Target, a DUF2796 domain-containing protein from Undibacterium: MNKLIPLTLLAALQAIAINSSAHEAHVHGSATVLLAQDGNRLTLEFDSPLDNLLGFEHAPRTDKQKQAAKALLDLMQKPDTLLKLNAEADCQLATVKVVAPVLQSTATAKDEHANLHAEYEYGCTKVAALKSLQLSLFDAFPSIHKVDAQMAGARGQAAATLTPKQRMLAW

Starting design, a 68-residue minibinder: REERRRRIRRRLRILKRRSIRLSSGRVVYFLTLRDDGGPFAVTVTIAPEDVAKVNYDFLADRVAEELA

In silico complex, binder last:
């Protein structure tokens, strides 16, 4: 009987997740970073309105917009230019997934706001030494003036609003 | 601290919820919680091993720890 879970509370967590992901994450000038540890693996998720990243939120029309969209997608494939986990943890990038439906011709016609979502998975040989995440993405995206950053790790949690003047989440 | 935890239990609200699905298929939740009537919102995380333990007392303890 050690597997009994309060059904109503678990269902509330799932229901809130569905509603929250639809709209509340779209704030101009703001982005989010979530970091979760599972053993020696880390999952980092970045989410931002496209306006923060490109200055527009529609499918690219001009050659310059198409070039900017391609450059953005290429940049997001290489997270070492955007963020840094402390070196003592010895983390290596394992997978990258970048989703921006408006830029990749997979958007629905009724999306009010367009976002880019990036997911990075790392393997860390010394994960017990993981203690910080520093964001250099503010240099790449000057329209982002704050990032809501949250971390869930084996030793606890951390959260902060990061800015160009305070770029490190530490735990 | 004990009395603060009891008040939080009765007035706790979930304002925002975000999650990450891990490669194992398990989910980590990131909750923004507010003590209804208090001046602050607090972000707490729910690790996958803690999902089965989640109830109002568990959340109130996490909020109390963050407010201390």
């Amino acid at each position: 009987m050690n597997k009994l879970i309060p059904l109503t509370l678990l269902a509330a967590l799932q229901a809130i997740a569905i509603n929250s992901s639809a709209h509340e994450a779209h704030v101009h000038g703001s982005a989010t970073v979530l970091l979760a540890q599972d053993g020696n693996r880390l999952t980092l998720e970045f989410d931002s309105p496209l306006d923060n990243l490109l200055g527009f939120e529609h499918a690219p029309r001009t050659d310059k917009q198409k070039q900017a969209a391609k450059a953005l997608l290429d940049l997001m494939q290489k997270p070492d230019t955007l963020l840094k986990l402390n070196a003592e943890a010895d983390c290596q990038l394992a997978t990258v997934k970048v989703v921006a439906p408006v830029l990749q011709s997979t958007a629905t016609a009724k999306d009010e706001h367009a976002n880019l979502h990036a997911e990075y998975e790392y393997g860390c040989t010394k994960v017990a030494a993981l203690k910080s995440l520093q964001l250099s993405l503010f240099d790449a995206f000057p329209s982002i003036h704050k990032v809501d950053a949250q971390m869930a790790g084996a030793r606890g949690q951390a959260a902060a609003t990061l800015t160009p003047k305070q770029r490190m989440l530490a735990w | 601290r004990e009395e603060r935890r009891r008040r939080i239990r009765r007035r706790l609200r979930i304002l925002k919820r975000r999650s990450i699905r891990l490669s194992s298929g398990r989910v980590v939740y990131f909750l923004t919680l507010r003590d209804d009537g208090g001046p602050f919102a607090v972000t707490v995380t729910i690790a996958p091993e803690d999902v089965a333990k989640v109830n109002y007392d568990f959340l109130a303890d996490r909020v109390a720890e963050e407010l201390a």

The site lay mainly on the target's β-strands, where nonpolar L34, A36 and A152 sat among polar T32, T43, Q150 and Q157 and charged D38, R41, E45 and E121. The binder faced it with three strands and the loop joining the first two. Every structure and outcome below was computed, and none was measured. Each design was compared with the baseline, meaning the best design up to that point.

## Design 1: N55→D

The binder's N55, in a loop, only grazed target L9. What N55→D did to predicted binding was leave it about the same, and the substitution was not kept. D55 brushed target P6 and L9, probably too lightly for its negative charge to matter.

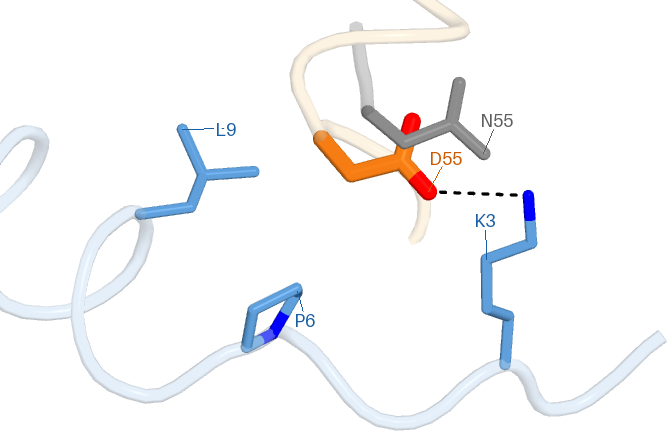
N55→D near target K3, P6 and L9, with the old side chain in gray, the new one in orange and target residues in blue. Each close-up shows one of several predicted models, with close polar atoms joined by dashes; only those that persist from model to model count as bonds in the text.

## Design 2: V42→Y

V42, on the binder's third strand, had no consistent contact with the target. After V42→Y, computed affinity roughly held, and the baseline stayed in place. Tyrosine found no lasting partner either, so its ring apparently added nothing in this pose.

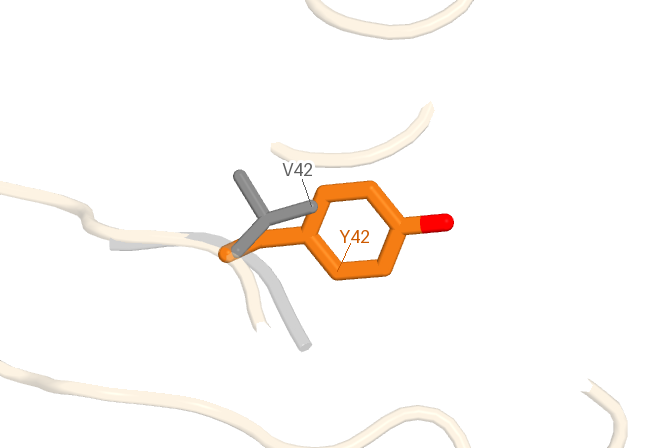
V42→Y, with no target residue close enough to be drawn.

## Design 3: S23→R

S23, in the loop after the binder's first strand, hydrogen-bonded to target E121. In the computational screen, S23→R was predicted to strengthen binding greatly, and this design became the baseline.

R23 formed a salt bridge with E121 and lay against target R41, despite their like charges. As the pose shifted, binder S24 gained a backbone hydrogen bond to target D38. Binder T43 traded target Q150 and A159 for A152 and added a hydrogen bond to Q157, while binder I14 left target I16. The salt bridge plausibly outweighed the nearby repulsion, though the new seating may also have contributed.

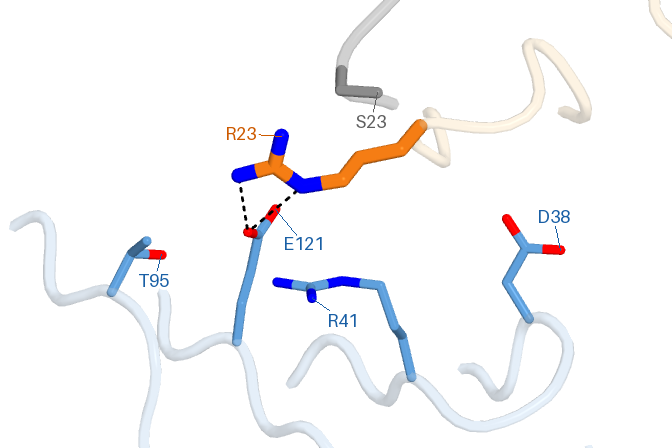
S23→R near target D38, R41, T95 and E121, with the old binder laid onto the new pose.

## Design 4: I20→H

I20, on the binder's first strand, rested on target L34, A36, T43 and E45. Against the target, I20→H made for a much worse predicted binder, so isoleucine stayed.

Histidine kept target T43 and E45, hydrogen-bonding to the latter, but lost L34 and A36. In the shifted pose, binder R18 gained a salt bridge to E45 and binder F30 lost target M151. The new polar bonds apparently could not replace the hydrophobic packing.

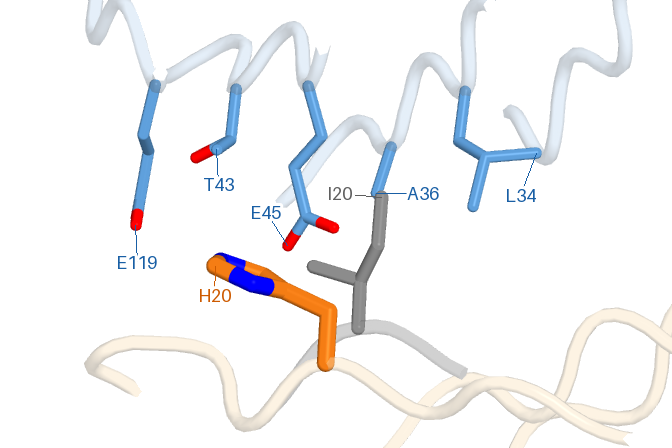
I20→H near target L34, A36, T43 and E45.

## Design 5: V42→Y alongside R23

In the baseline carrying R23, binder V42 lightly touched target Q150 and Q157. Swapped into this background, V42→Y boosted modelled binding and was carried forward.

The pose adjusted, and tyrosine packed against Q157, as a flat ring can against a glutamine side chain. The same substitution had been neutral in design 2, which suggests that the shift accompanying R23 had brought position 42 within reach.

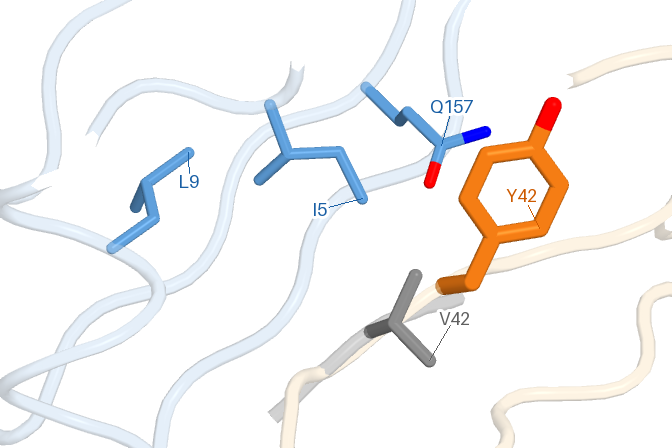
V42→Y near target I5, L9 and Q157.

## Design 6: R18→N

R18, on the binder's first strand, hydrogen-bonded to target T32 and lay across both T32 and L34. With R18→N, predicted affinity fell sharply, and arginine was retained.

Asparagine still met L34 but no longer T32. The binder also moved, and its S24 lost its hydrogen bonding to target D38. Arginine's long reach probably helped hold the whole strand and its adjoining loop in position.

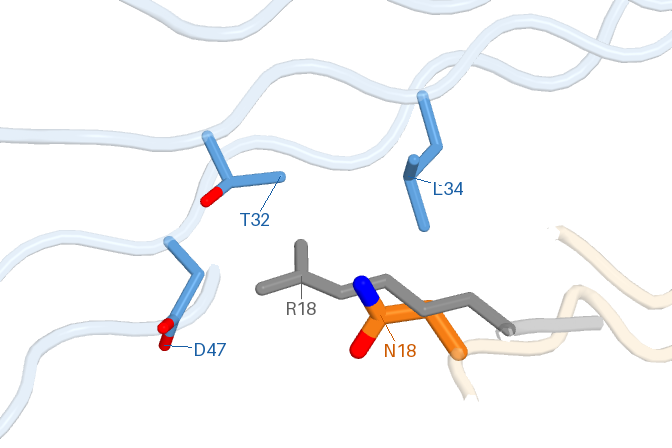
R18→N near target T32, L34 and D47.

## Design 7: F30→Y

F30, on the binder's second strand, nestled against target L34, L35, Q150, M151 and A152. What F30→Y did to computed binding was weaken it severely, and the baseline stood.

The binder adopted a different pose, in which tyrosine hydrogen-bonded to the backbone of L35 and packed only on L34 and Q150. Tyrosine adds just a hydroxyl, but this spot seemingly could not accommodate it without disturbing the fit.

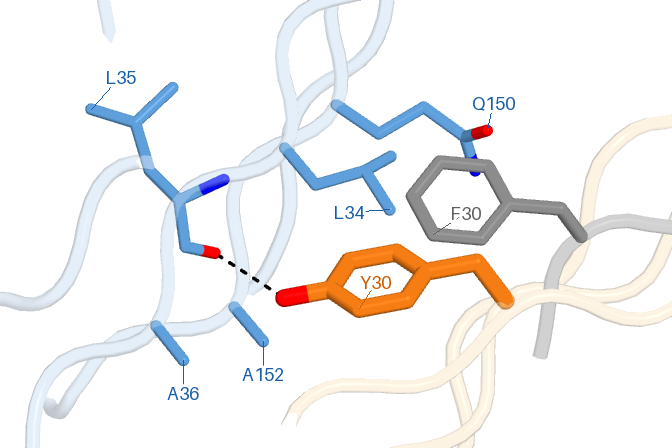
F30→Y near target L34, L35, A36, Q150 and A152, with the old binder laid onto the new pose.

## Design 8: T43→A

The binder's T43, on its third strand, touched target A152 and hydrogen-bonded to Q157 through both backbone and side chain. As a result of T43→A, predicted affinity increased, and alanine entered the baseline.

Only the backbone bond to Q157 remained, and the pose shifted. The contacts alone did not explain the gain, although a smaller side chain may have let the strand settle more comfortably.

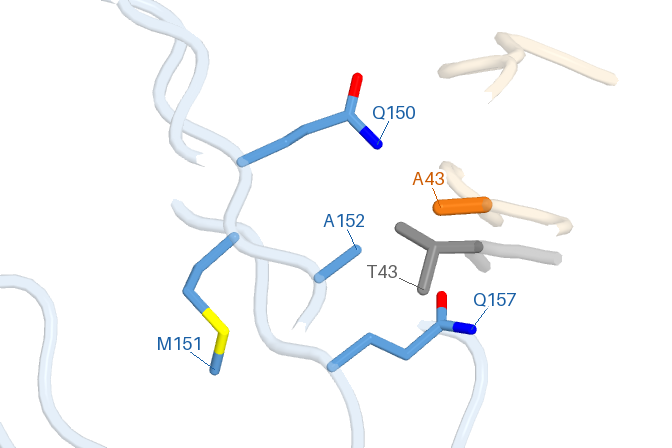
Binder T43→A near target Q150, M151, A152 and Q157.

## Design 9: Y42→T

The binder's Y42 leaned on target Q157. In the screen, Y42→T was predicted to weaken binding, so tyrosine remained.

Threonine hydrogen-bonded to Q157 instead, and in the shifted pose binder A41 came away from target Q150. Broad contact from a ring seemed to be worth more here than a hydrogen bond from a short side chain.

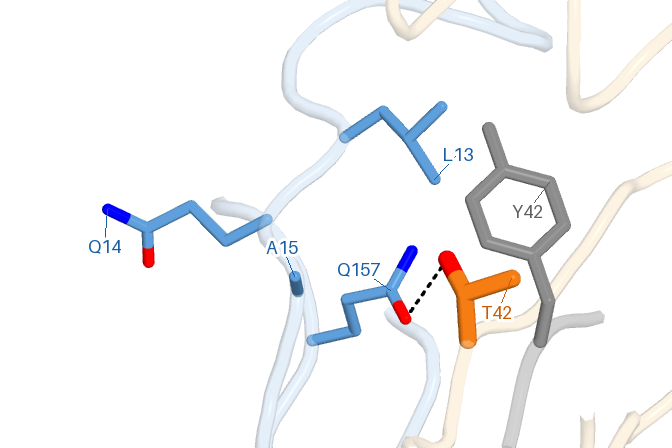
Y42→T near target L13, Q14, A15 and Q157.

## Design 10: F30→D

Binder F30 now contacted target L34, A36, Q150, M151 and A152. F30→D made for a far worse binder in the prediction and was set aside.

Aspartate only skimmed L34 and Q150. With the change in pose, binder R18, I20 and A41 lost their packing on target L34, A36 and Q150 respectively, although binder L22 picked up A36. A short, charged group probably left the hydrophobic patch uncovered and was costly to pull out of water.

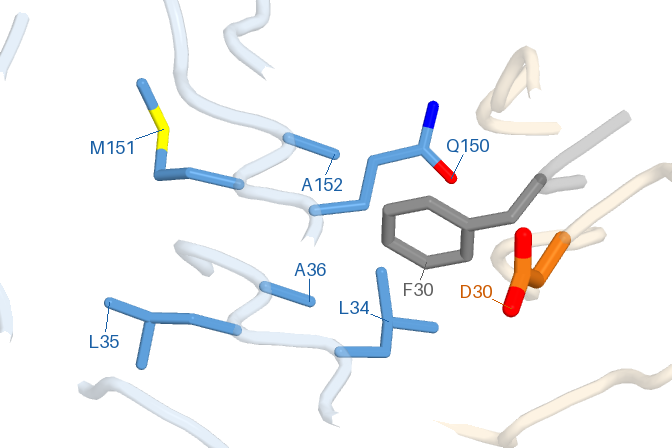
F30→D near target L34, L35, A36, Q150, M151 and A152.

## Design 11: A41→W

A41, on the binder's third strand, sat against target Q150. Swapped into the baseline, A41→W did not appreciably alter predicted binding and was not adopted.

The pose shifted, and tryptophan spread over target D148, Q150, A159 and A160. The wider contact brought no evident benefit, perhaps because it was partly polar or was offset by the movement.

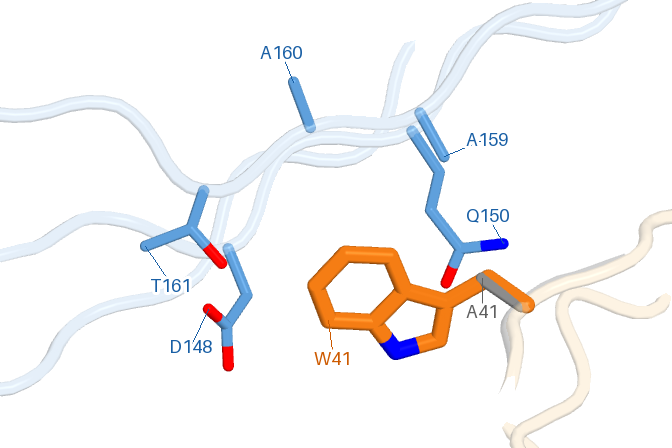
A41→W near target D148, Q150, A159 and A160, with the old binder laid onto the new pose.

## Design 12: P39→E

P39, also on the binder's third strand, had no regular partner on the target. With P39→E, modelled affinity stayed about where it was, and proline was kept. Glutamate made only glancing contact with target A17, N19 and A22, none of which offered a complementary charge.

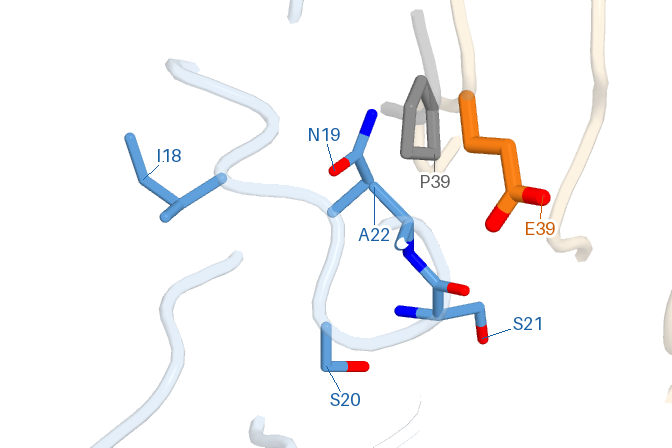
P39→E near target I18, N19, S20, S21 and A22.

## Design 13: K53→L

K53, in the binder's second helix, made no sustained contact with the target. K53→L left predicted binding essentially as it was, and the baseline did not change. Leucine likewise found no partner, suggesting that this position lay outside the interface. Binder A41 lost its contact with target Q150 at no apparent cost.

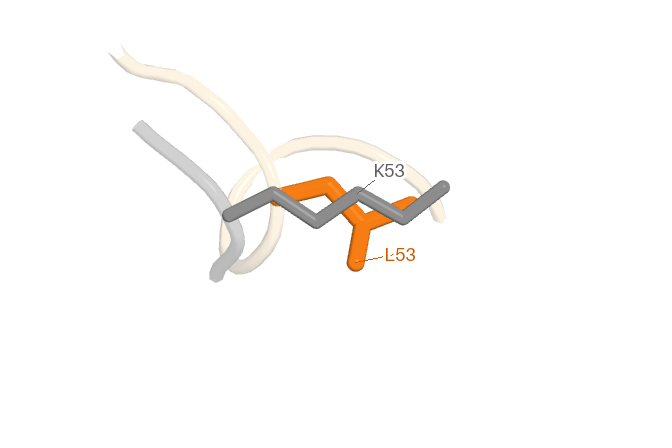
K53→L, with no target residue near enough to be shown.

## Design 14: F30→K

The ring of binder F30 spanned target L34 and A36 and the stretch from Q150 to A152. As a result of F30→K, computed affinity decreased steeply, and phenylalanine stayed.

The variant could not be placed reliably on the target, so its contacts were unknown. A flexible, charged lysine presumably suited this largely nonpolar patch poorly, as aspartate had.

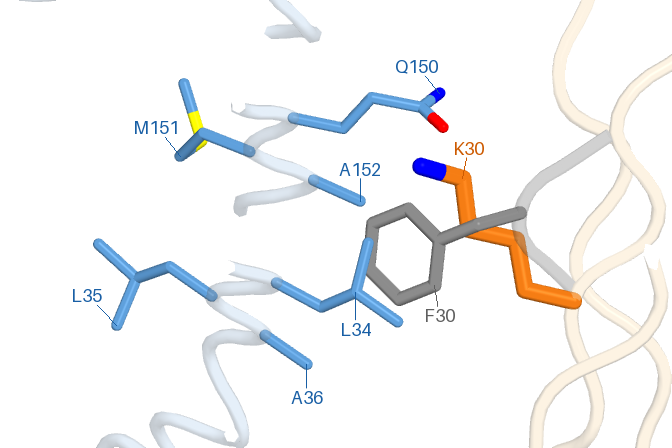
F30→K near target L34, L35, A36, Q150, M151 and A152, with the variant laid onto the earlier design's pose.

## Design 15: P39→D

Binder P39 still lacked a steady target contact. In the screen, P39→D was predicted to leave binding about unchanged, and it was not carried forward. The pose moved, but aspartate merely brushed target A11. Like glutamate, it seemed to find little to engage from this position.

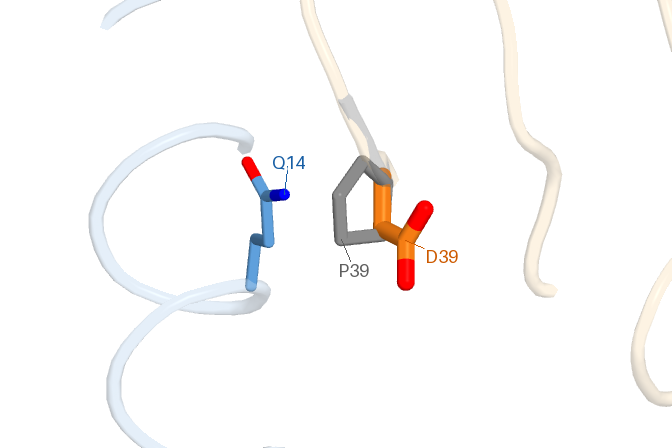
P39→D near target Q14, with the old binder laid onto the new pose.

## Design 16: I20→T

Binder I20 lay over target L34, A36, T43 and E45. Against the target, I20→T made for a worse predicted binder, and isoleucine was retained.

In a shifted pose, threonine kept target T43 and E45 and hydrogen-bonded to E45, but lost L34 and A36, just as histidine had. Threonine shares isoleucine's β-branching, which may explain its milder penalty, but it offers less nonpolar surface.

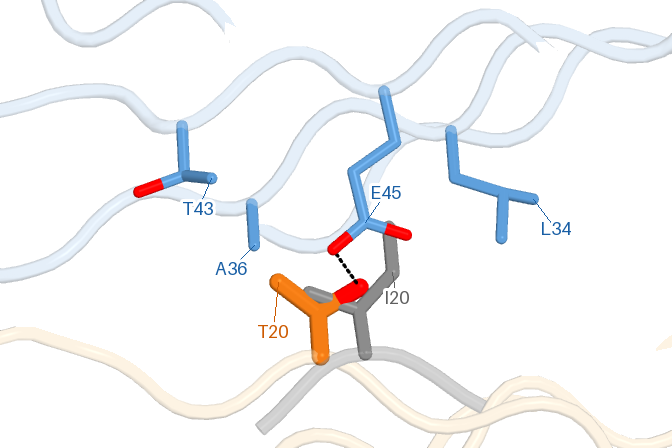
I20→T near target L34, A36, T43 and E45.

## The overall best and what the target favored

The best design was design 8, which carried S23→R/V42→Y/T43→A. It was predicted to bind far better than the start, through a confidently modelled interface.

Its sequence: REERRRRIRRRLRILKRRSIRLRSGRVVYFLTLRDDGGPFAYAVTIAPEDVAKVNYDFLADRVAEELA

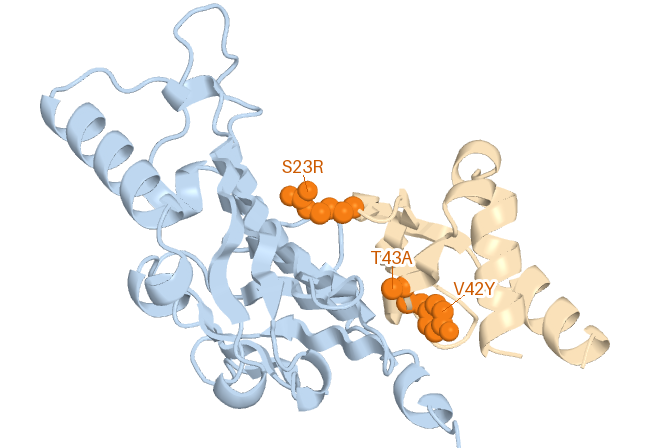
The whole final complex, with the target in pale blue, the binder in pale orange and the side chains that differ from the start as orange spheres.

The predictions favored a hydrophobic center, with binder F30 and I20 covering target L34 and A36, and F30 extending to Q150, M151 and A152. Around it they favored long, positive side chains on the binder, with R18 reaching target T32 and R23 pairing with target E121. Binder L22, S24 and R26 engaged target D38, and binder V28 touched A36, but these positions were not varied.

On the binder's third strand, the predictions preferred an aromatic ring at 42 against target Q157, once R23 was present, and a small residue at 43 that kept the backbone hydrogen bond. The substitutions tried at binder positions 39, 41, 53 and 55 made little difference. The changes to avoid, by these predictions, were a charge or even an added hydroxyl at 30, a polar residue at 20, and a short polar one at 18 or 42. New hydrogen bonds at 20, 30 and 42 did not appear to repay the packing they displaced.